Side-chain swaps in a nanobody against a Dysgonomonas lipocalin-like protein

The site on this lipocalin-like domain-containing protein from Dysgonomonas posed a mixed chemical problem. Its strands displayed aromatic and aliphatic side chains among acids and bases, so a binder had to cover greasy surface while accommodating charged groups that are costly to take out of water. The binder was a 126-residue nanobody. All structures and binding effects described here were inferred by computation, and none was measured.

Target sequence: MKHLSCVLLVVLVISCSSDNENEPEYIDNSLLWGSWYRKDTSVDSTVYIFKTDLCTSEYWETWPTTSKVDSYSWTYKLTKDNIILNDKHERPYKLAGNKLSVFENKSTWIEYTKVE

Starting nanobody: QVQLVESGGGLVQAGGSLRLSCAASGRTDDVFGVGWFRQAPGKEREIVGAILLENGHTYYADSVRGRVTISRDYAQNTVYLQMNSLKPEDTAVYYCAALESWTARALRKEGGYDYWGQGTQVTVSS

Residues are numbered sequentially along each chain, not by an antibody scheme. In the starting model, the binder's CDR1 lay against target His89 and Arg91, its CDR2 reached Tyr72 and Lys88, and its CDR3 stretched across Tyr48, Tyr59 and Trp74 to Asp40, Asp44 and Asp70. A script made each variant from the best design so far, called the incumbent.

When D29N went into the binder, predicted affinity for the target held. Binder Asp29, in CDR1, had made a backbone hydrogen bond to target His89, and asparagine made the same bond. A main-chain contact can survive the loss of a side-chain charge, which probably explained the tolerance. The starting design remained the incumbent.

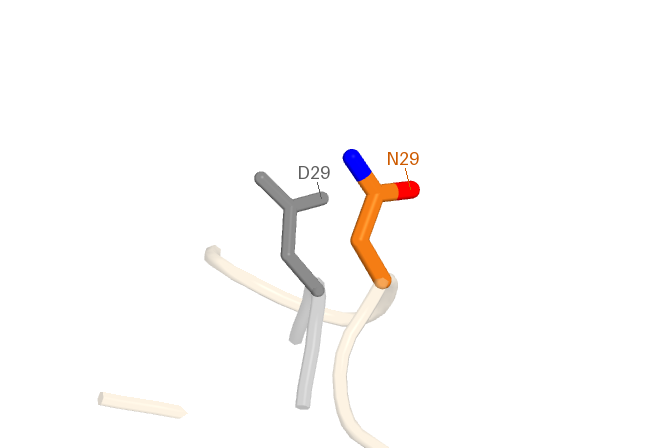
D29N is shown with the old side chain gray and the new one orange; target residues are blue in close-ups, but none is near enough to be drawn here. Each close-up shows one of several predicted models, with close polar atoms joined by dashes; a bond that most other predictions lack is treated as absent in the text.

The short version for E54R was a prediction of far worse binding. Binder Glu54, in CDR2, had formed a salt bridge with target Lys88. With arginine there, the nanobody could not be placed reliably on the target. Bringing a long, positive side chain toward a lysine plausibly turned attraction into repulsion, and the swap was dropped.

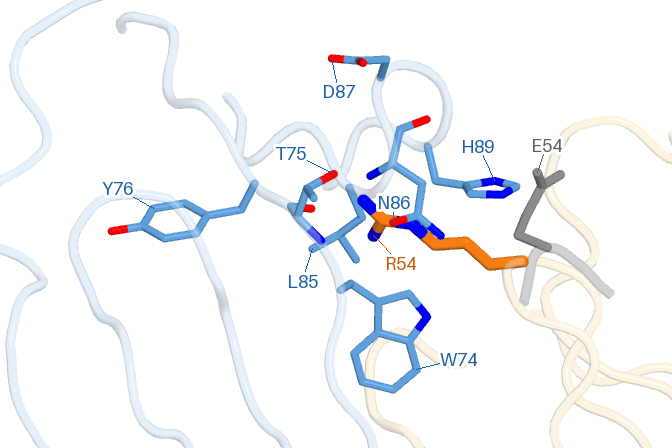
E54R is laid onto the earlier design's pose, near target Trp74, Asn86, Asp87 and His89.

The computed expectation was that W102M left binding about unchanged. Binder Trp102, in CDR3, had nestled against target Tyr48, Trp74, Leu85, Arg91 and Val102. Methionine kept these partners except Val102 and added a backbone hydrogen bond to target Tyr72, while binder Leu107 lost touch with that tyrosine. A flexible hydrophobic chain apparently could do much of the ring's work, but without a gain the incumbent kept tryptophan.

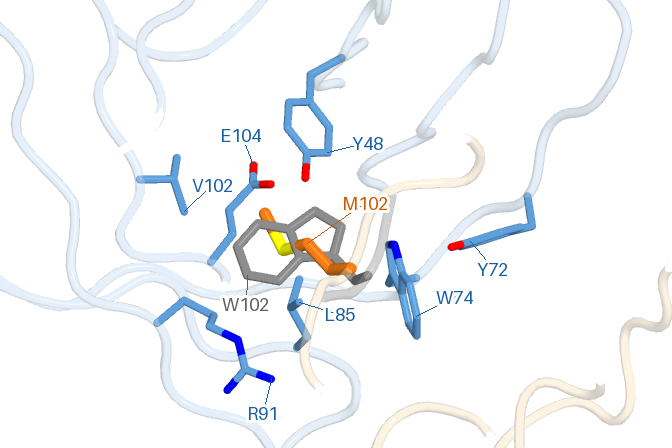
W102M is shown among target Tyr48, Tyr72, Trp74, Leu85, Arg91 and Val102.

In the E54Q variant, modelled binding was weaker than in the incumbent. Glutamine has nearly the shape of glutamate but lacks the charge needed for the salt bridge to target Lys88. The variant gave no trustworthy bound arrangement to inspect, though a loss from so conservative a swap suggested that the negative charge mattered. It was not kept.

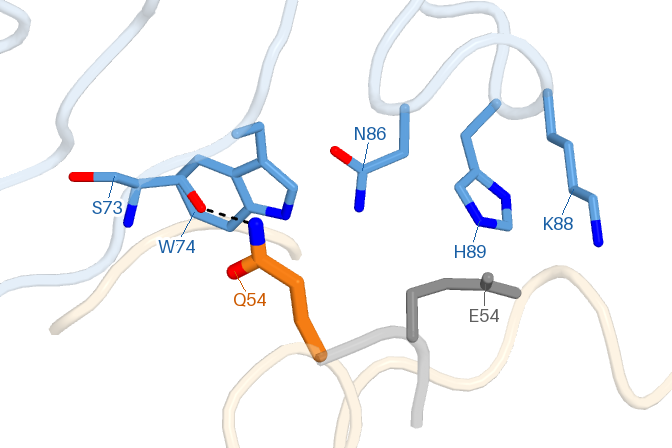
E54Q is shown with target Ser73, Trp74, Asn86, Lys88 and His89.

When R105I was put into the binder, predicted affinity fell. Binder Arg105, in CDR3, had lain against target Asp40 and Tyr59 and formed salt bridges with Asp40 and Asp44. Isoleucine preserved the packing but could not pair with the acids. Elsewhere, hydrogen bonds to target Asn86 and Glu104 appeared, while a backbone bond to Arg91 and some packing on Tyr72 disappeared. The missing charge was the simplest explanation, and arginine stayed.

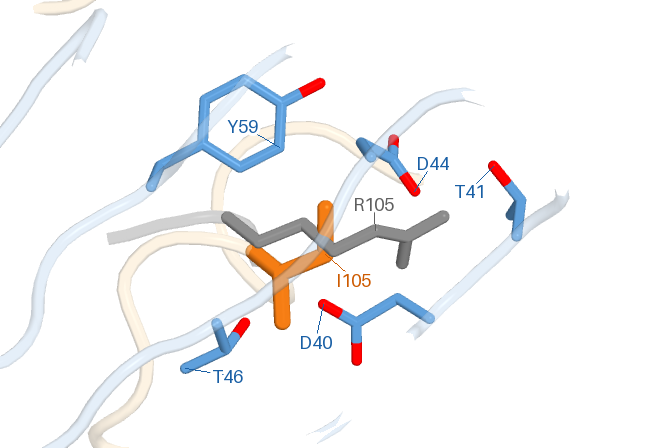
R105I is shown with target Asp40, Thr41, Asp44, Thr46 and Tyr59.

For A104N, the forecast in brief was worse binding. Binder Ala104, in CDR3, had made a backbone hydrogen bond to target Ser57 and fitted against Tyr59, Asp70 and Tyr72. The asparagine variant had no dependable placement. Its larger, polar side chain may have crowded a space suited to a methyl group, and the incumbent stood.

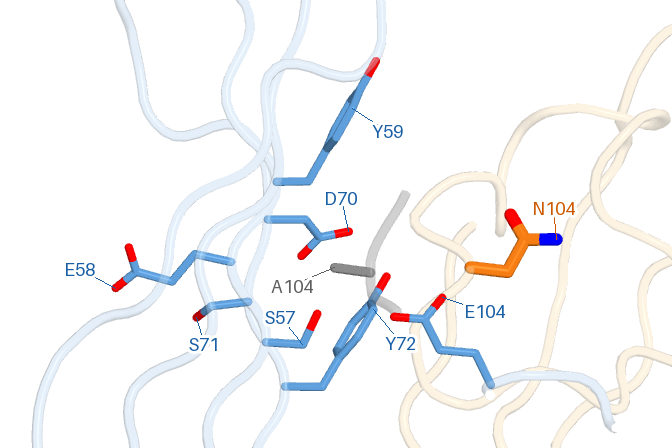
A104N is laid onto the earlier design's pose, among target Ser57, Tyr59, Asp70 and Tyr72.

The expectation from the model was that E54D strengthened binding. Where binder Glu54 had offered only the salt bridge to target Lys88, aspartate retained it and added hydrogen bonds to Asn86 and His89. Shortening the chain by a methylene seemed to set the carboxylate where more polar partners could reach it. At target Tyr72, binder Trp102 gained a backbone hydrogen bond and Leu107 lost its contact. This variant became the incumbent.

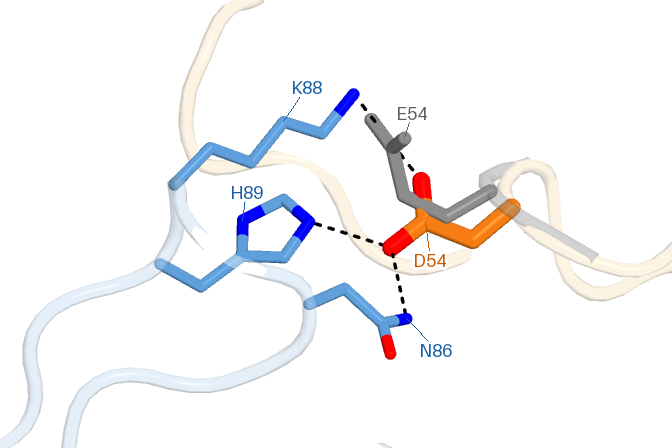
E54D is shown with target Asn86, Lys88 and His89.

In the V34M variant, predicted binding was about as strong as in the incumbent. Neither valine nor methionine at this CDR1 position touched the target consistently, so the added bulk had no evident partner. The salt bridge from binder Asp30 to target Arg91 vanished without an apparent cost. The swap was not carried forward.

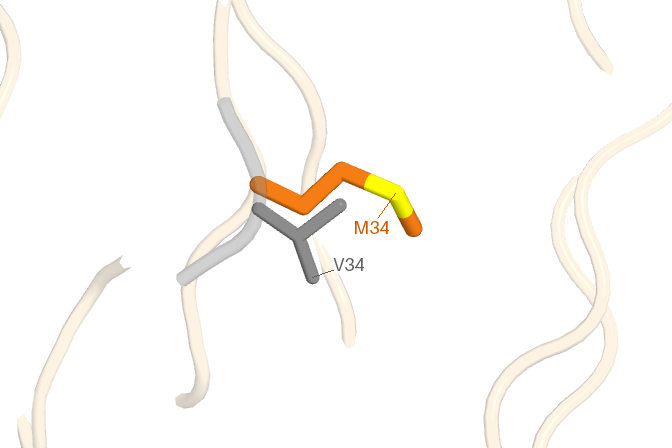
V34M is shown with no target residue close enough to be drawn.

When A104D entered the binder, computed affinity fell steeply. In the incumbent, binder Ala104 sat against target Ser57 and Tyr72, with backbone hydrogen bonds to both. How the aspartate variant would sit was uncertain. Like asparagine, it may have been too large, and its charge near target Glu58 and Asp70 could have added repulsion. Alanine was retained.

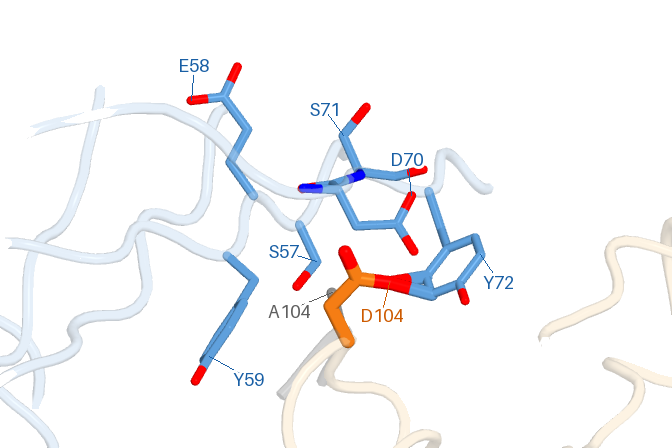
A104D is shown with target Ser57, Glu58, Tyr59, Asp70 and Tyr72.

The short version for T103S was much better predicted binding. Binder Thr103, in CDR3, had pressed against target Tyr48 and Glu104 and made a backbone hydrogen bond to Tyr72. Serine kept only the hydrogen bond. Next door, binder Ala104 gained contact with target Glu58, and binder Trp102 lost its backbone bond to Tyr72. These contacts did not explain so large a gain, although removing threonine's methyl branch may have let the loop settle more comfortably. The incumbent now carried E54D+T103S.

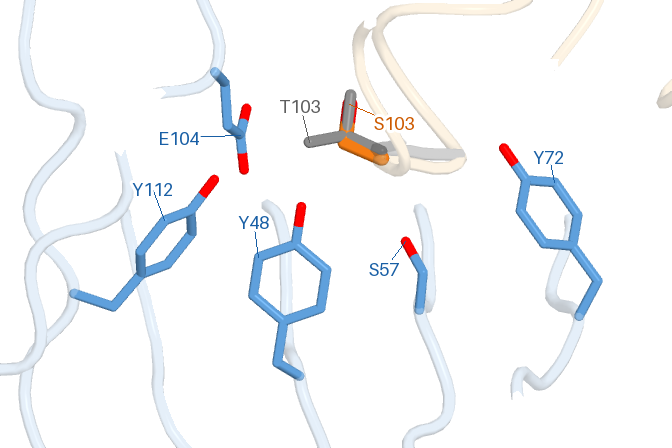
T103S is shown with target Tyr48, Ser57, Tyr72, Glu104 and Tyr112.

The modelled verdict was that R105S weakened binding. Serine still touched target Tyr59 and made a hydrogen bond to Asp40, but arginine's salt bridges to Asp40 and Asp44 were gone. Packing also shifted around binder Phe32 and Trp102. Taken with the isoleucine result, this suggested that neither a greasy side chain nor a small polar one replaced a positive charge here. The swap was set aside.

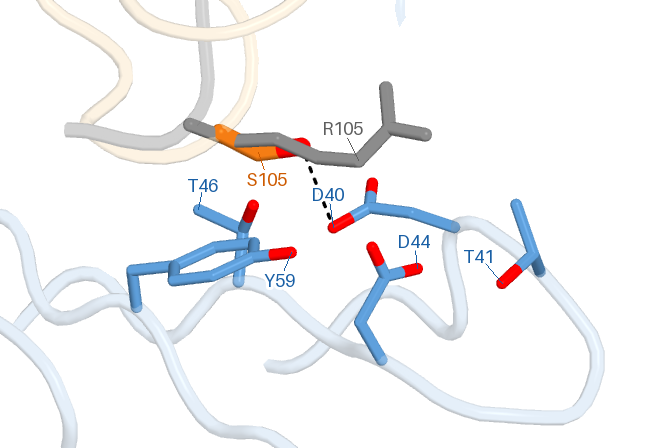
R105S is shown beside target Asp40, Asp44 and Tyr59.

In the F32D variant, the predicted hold on the target was far weaker than in the incumbent. Binder Phe32, in CDR1, had rested against target Trp74, Leu85, His89 and Arg91. Aspartate made a hydrogen bond to His89 and a salt bridge with Arg91, but no longer reached Trp74 or Leu85. The backbone hydrogen bonds from binder Asp29 and Asp30 were also lost. The ring probably both covered hydrophobic surface and positioned its loop, roles that new polar contacts could not fill. Phenylalanine stayed.

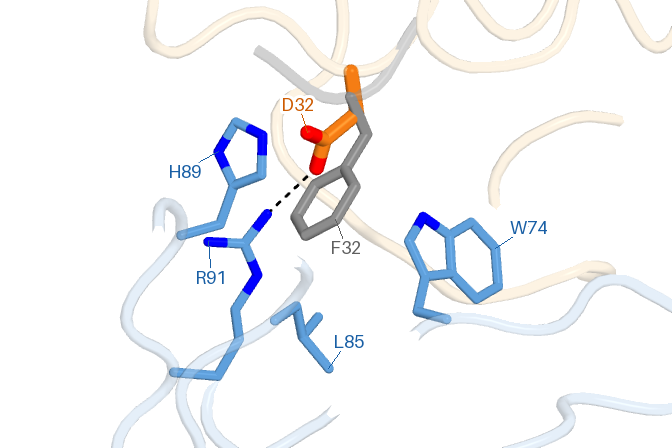
F32D is shown with target Trp74, Leu85, His89 and Arg91.

When R105K was introduced, expected affinity stayed about level. Lysine kept the salt bridge with target Asp44 and lay against Asp40, Thr46 and Tyr59, though it no longer bridged to Asp40. Binder Lys109 also gained packing against Tyr59. Set beside the neutral replacements, this pointed to a long, positive side chain as the requirement, with arginine's particular head group dispensable. The incumbent was unchanged.

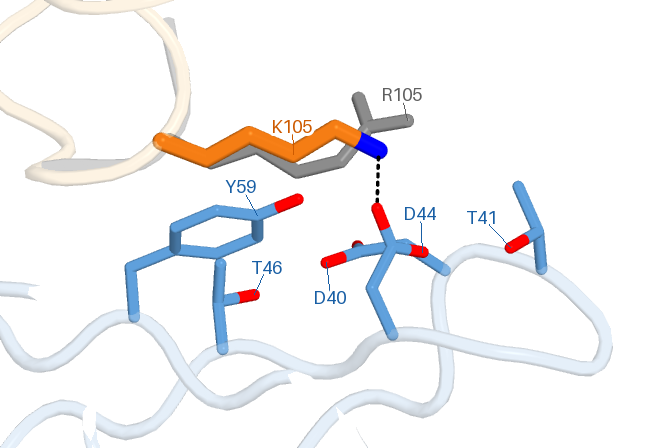
R105K is shown among target Asp40, Asp44, Thr46 and Tyr59.

For W102T, the prediction came down to worse binding. In this incumbent, binder Trp102 touched a broad, mostly hydrophobic patch of target Tyr48, Phe50, Cys55, Trp74, Ile83, Leu85, Val102 and Glu104. Threonine packed only against Trp74 and Leu85, and binder Phe32 slipped off Leu85 and Arg91. New hydrogen bonds, including threonine's to target Tyr48 and Tyr72, did not make up the difference. Since methionine had been tolerated earlier, the likely need was nonpolar bulk. The swap was discarded.

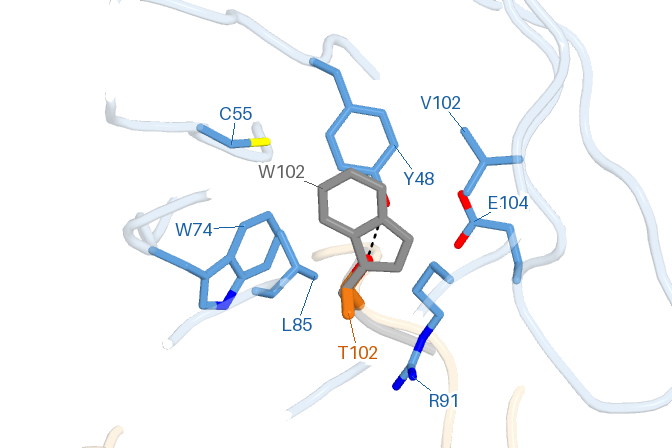
W102T is shown with target Tyr48, Cys55, Trp74, Leu85 and Val102.

The computed estimate was that D54G weakened binding. Binder Asp54 had engaged target Asn86, His89 and Lys88, whereas glycine only grazed Asn86. Removing the side chain took away the hydrogen bonds and the salt bridge, and may also have loosened CDR2. The result fitted the preference for an acid seen in the other swaps here, and aspartate remained.

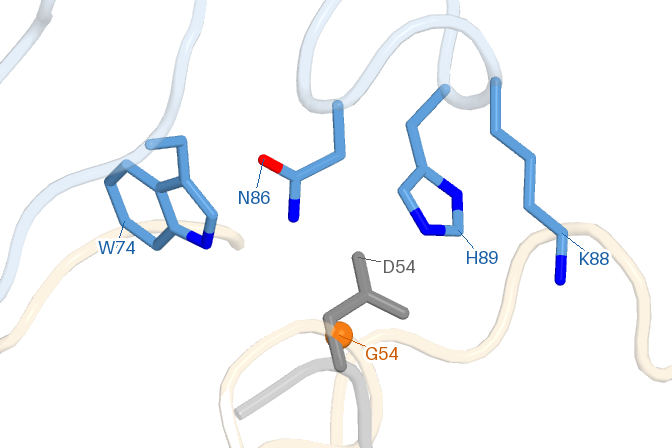
D54G is shown with target Trp74, Asn86, Lys88 and His89.

In the L107F variant, modelled binding was stronger than in the incumbent. Binder Leu107, in CDR3, was by then back in contact with target Tyr72, and phenylalanine took the same partner. An aromatic ring may have matched the tyrosine better than a branched aliphatic chain did. Nearby, binder Arg108 gained a hydrogen bond to the backbone of target Val69, and binder Lys109 settled against target Tyr59. The swap was kept.

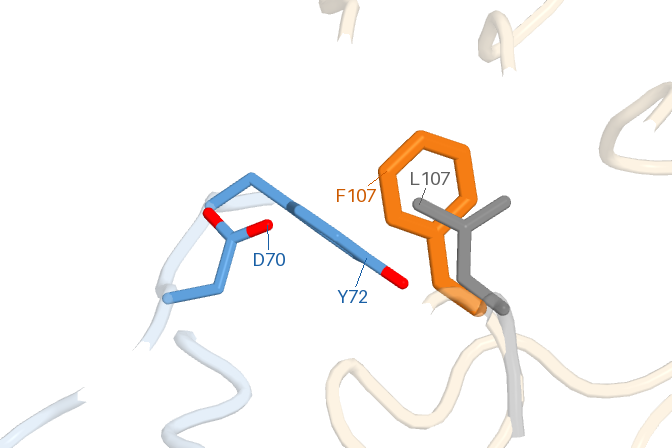
L107F is shown with target Asp70 and Tyr72.

The best design overall was E54D+T103S+L107F. It was predicted to bind far better than the starting nanobody, and its interface was modelled with confidence.

Final sequence: QVQLVESGGGLVQAGGSLRLSCAASGRTDDVFGVGWFRQAPGKEREIVGAILLDNGHTYYADSVRGRVTISRDYAQNTVYLQMNSLKPEDTAVYYCAALESWSARAFRKEGGYDYWGQGTQVTVSS

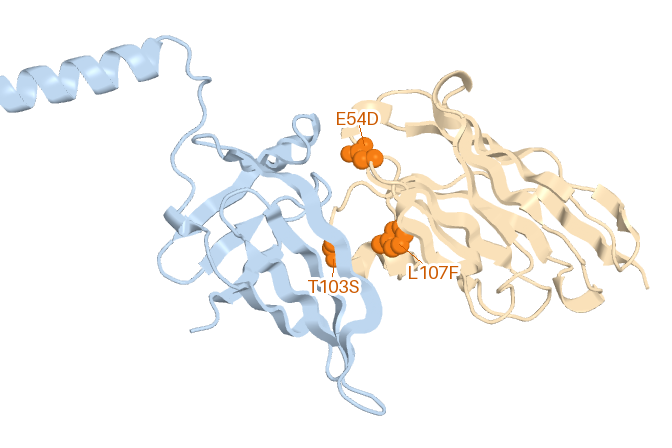
The whole final complex is shown with the target pale blue, the binder pale orange and the side chains that differ from the start as orange spheres.

The predictions favored a binder that covered the target's Trp74 and Leu85 with large hydrophobic side chains: phenylalanine at binder position 32 and tryptophan at 102, where methionine also served in the starting design. Around target Tyr72, they favored small residues at binder positions 103 and 104, serine and alanine respectively, and an aromatic ring at 107. They also favored matched charges on either side of this packing. Binder position 54 did best with a short acid facing target Asn86, Lys88 and His89, and position 105 with arginine or lysine facing target Asp40 and Asp44.

The choices to avoid, by the same predictions, were a neutral or positive residue at binder position 54, an uncharged one at 105, a larger polar or acidic one at 104, and small polar replacements for the rings at 32 and 102, even when these offered new hydrogen bonds. The swaps tried at 29 and 34 made little difference. Every predicted gain came from keeping a side chain's broad character, whether acidic, polar or hydrophobic, while adjusting its size or shape.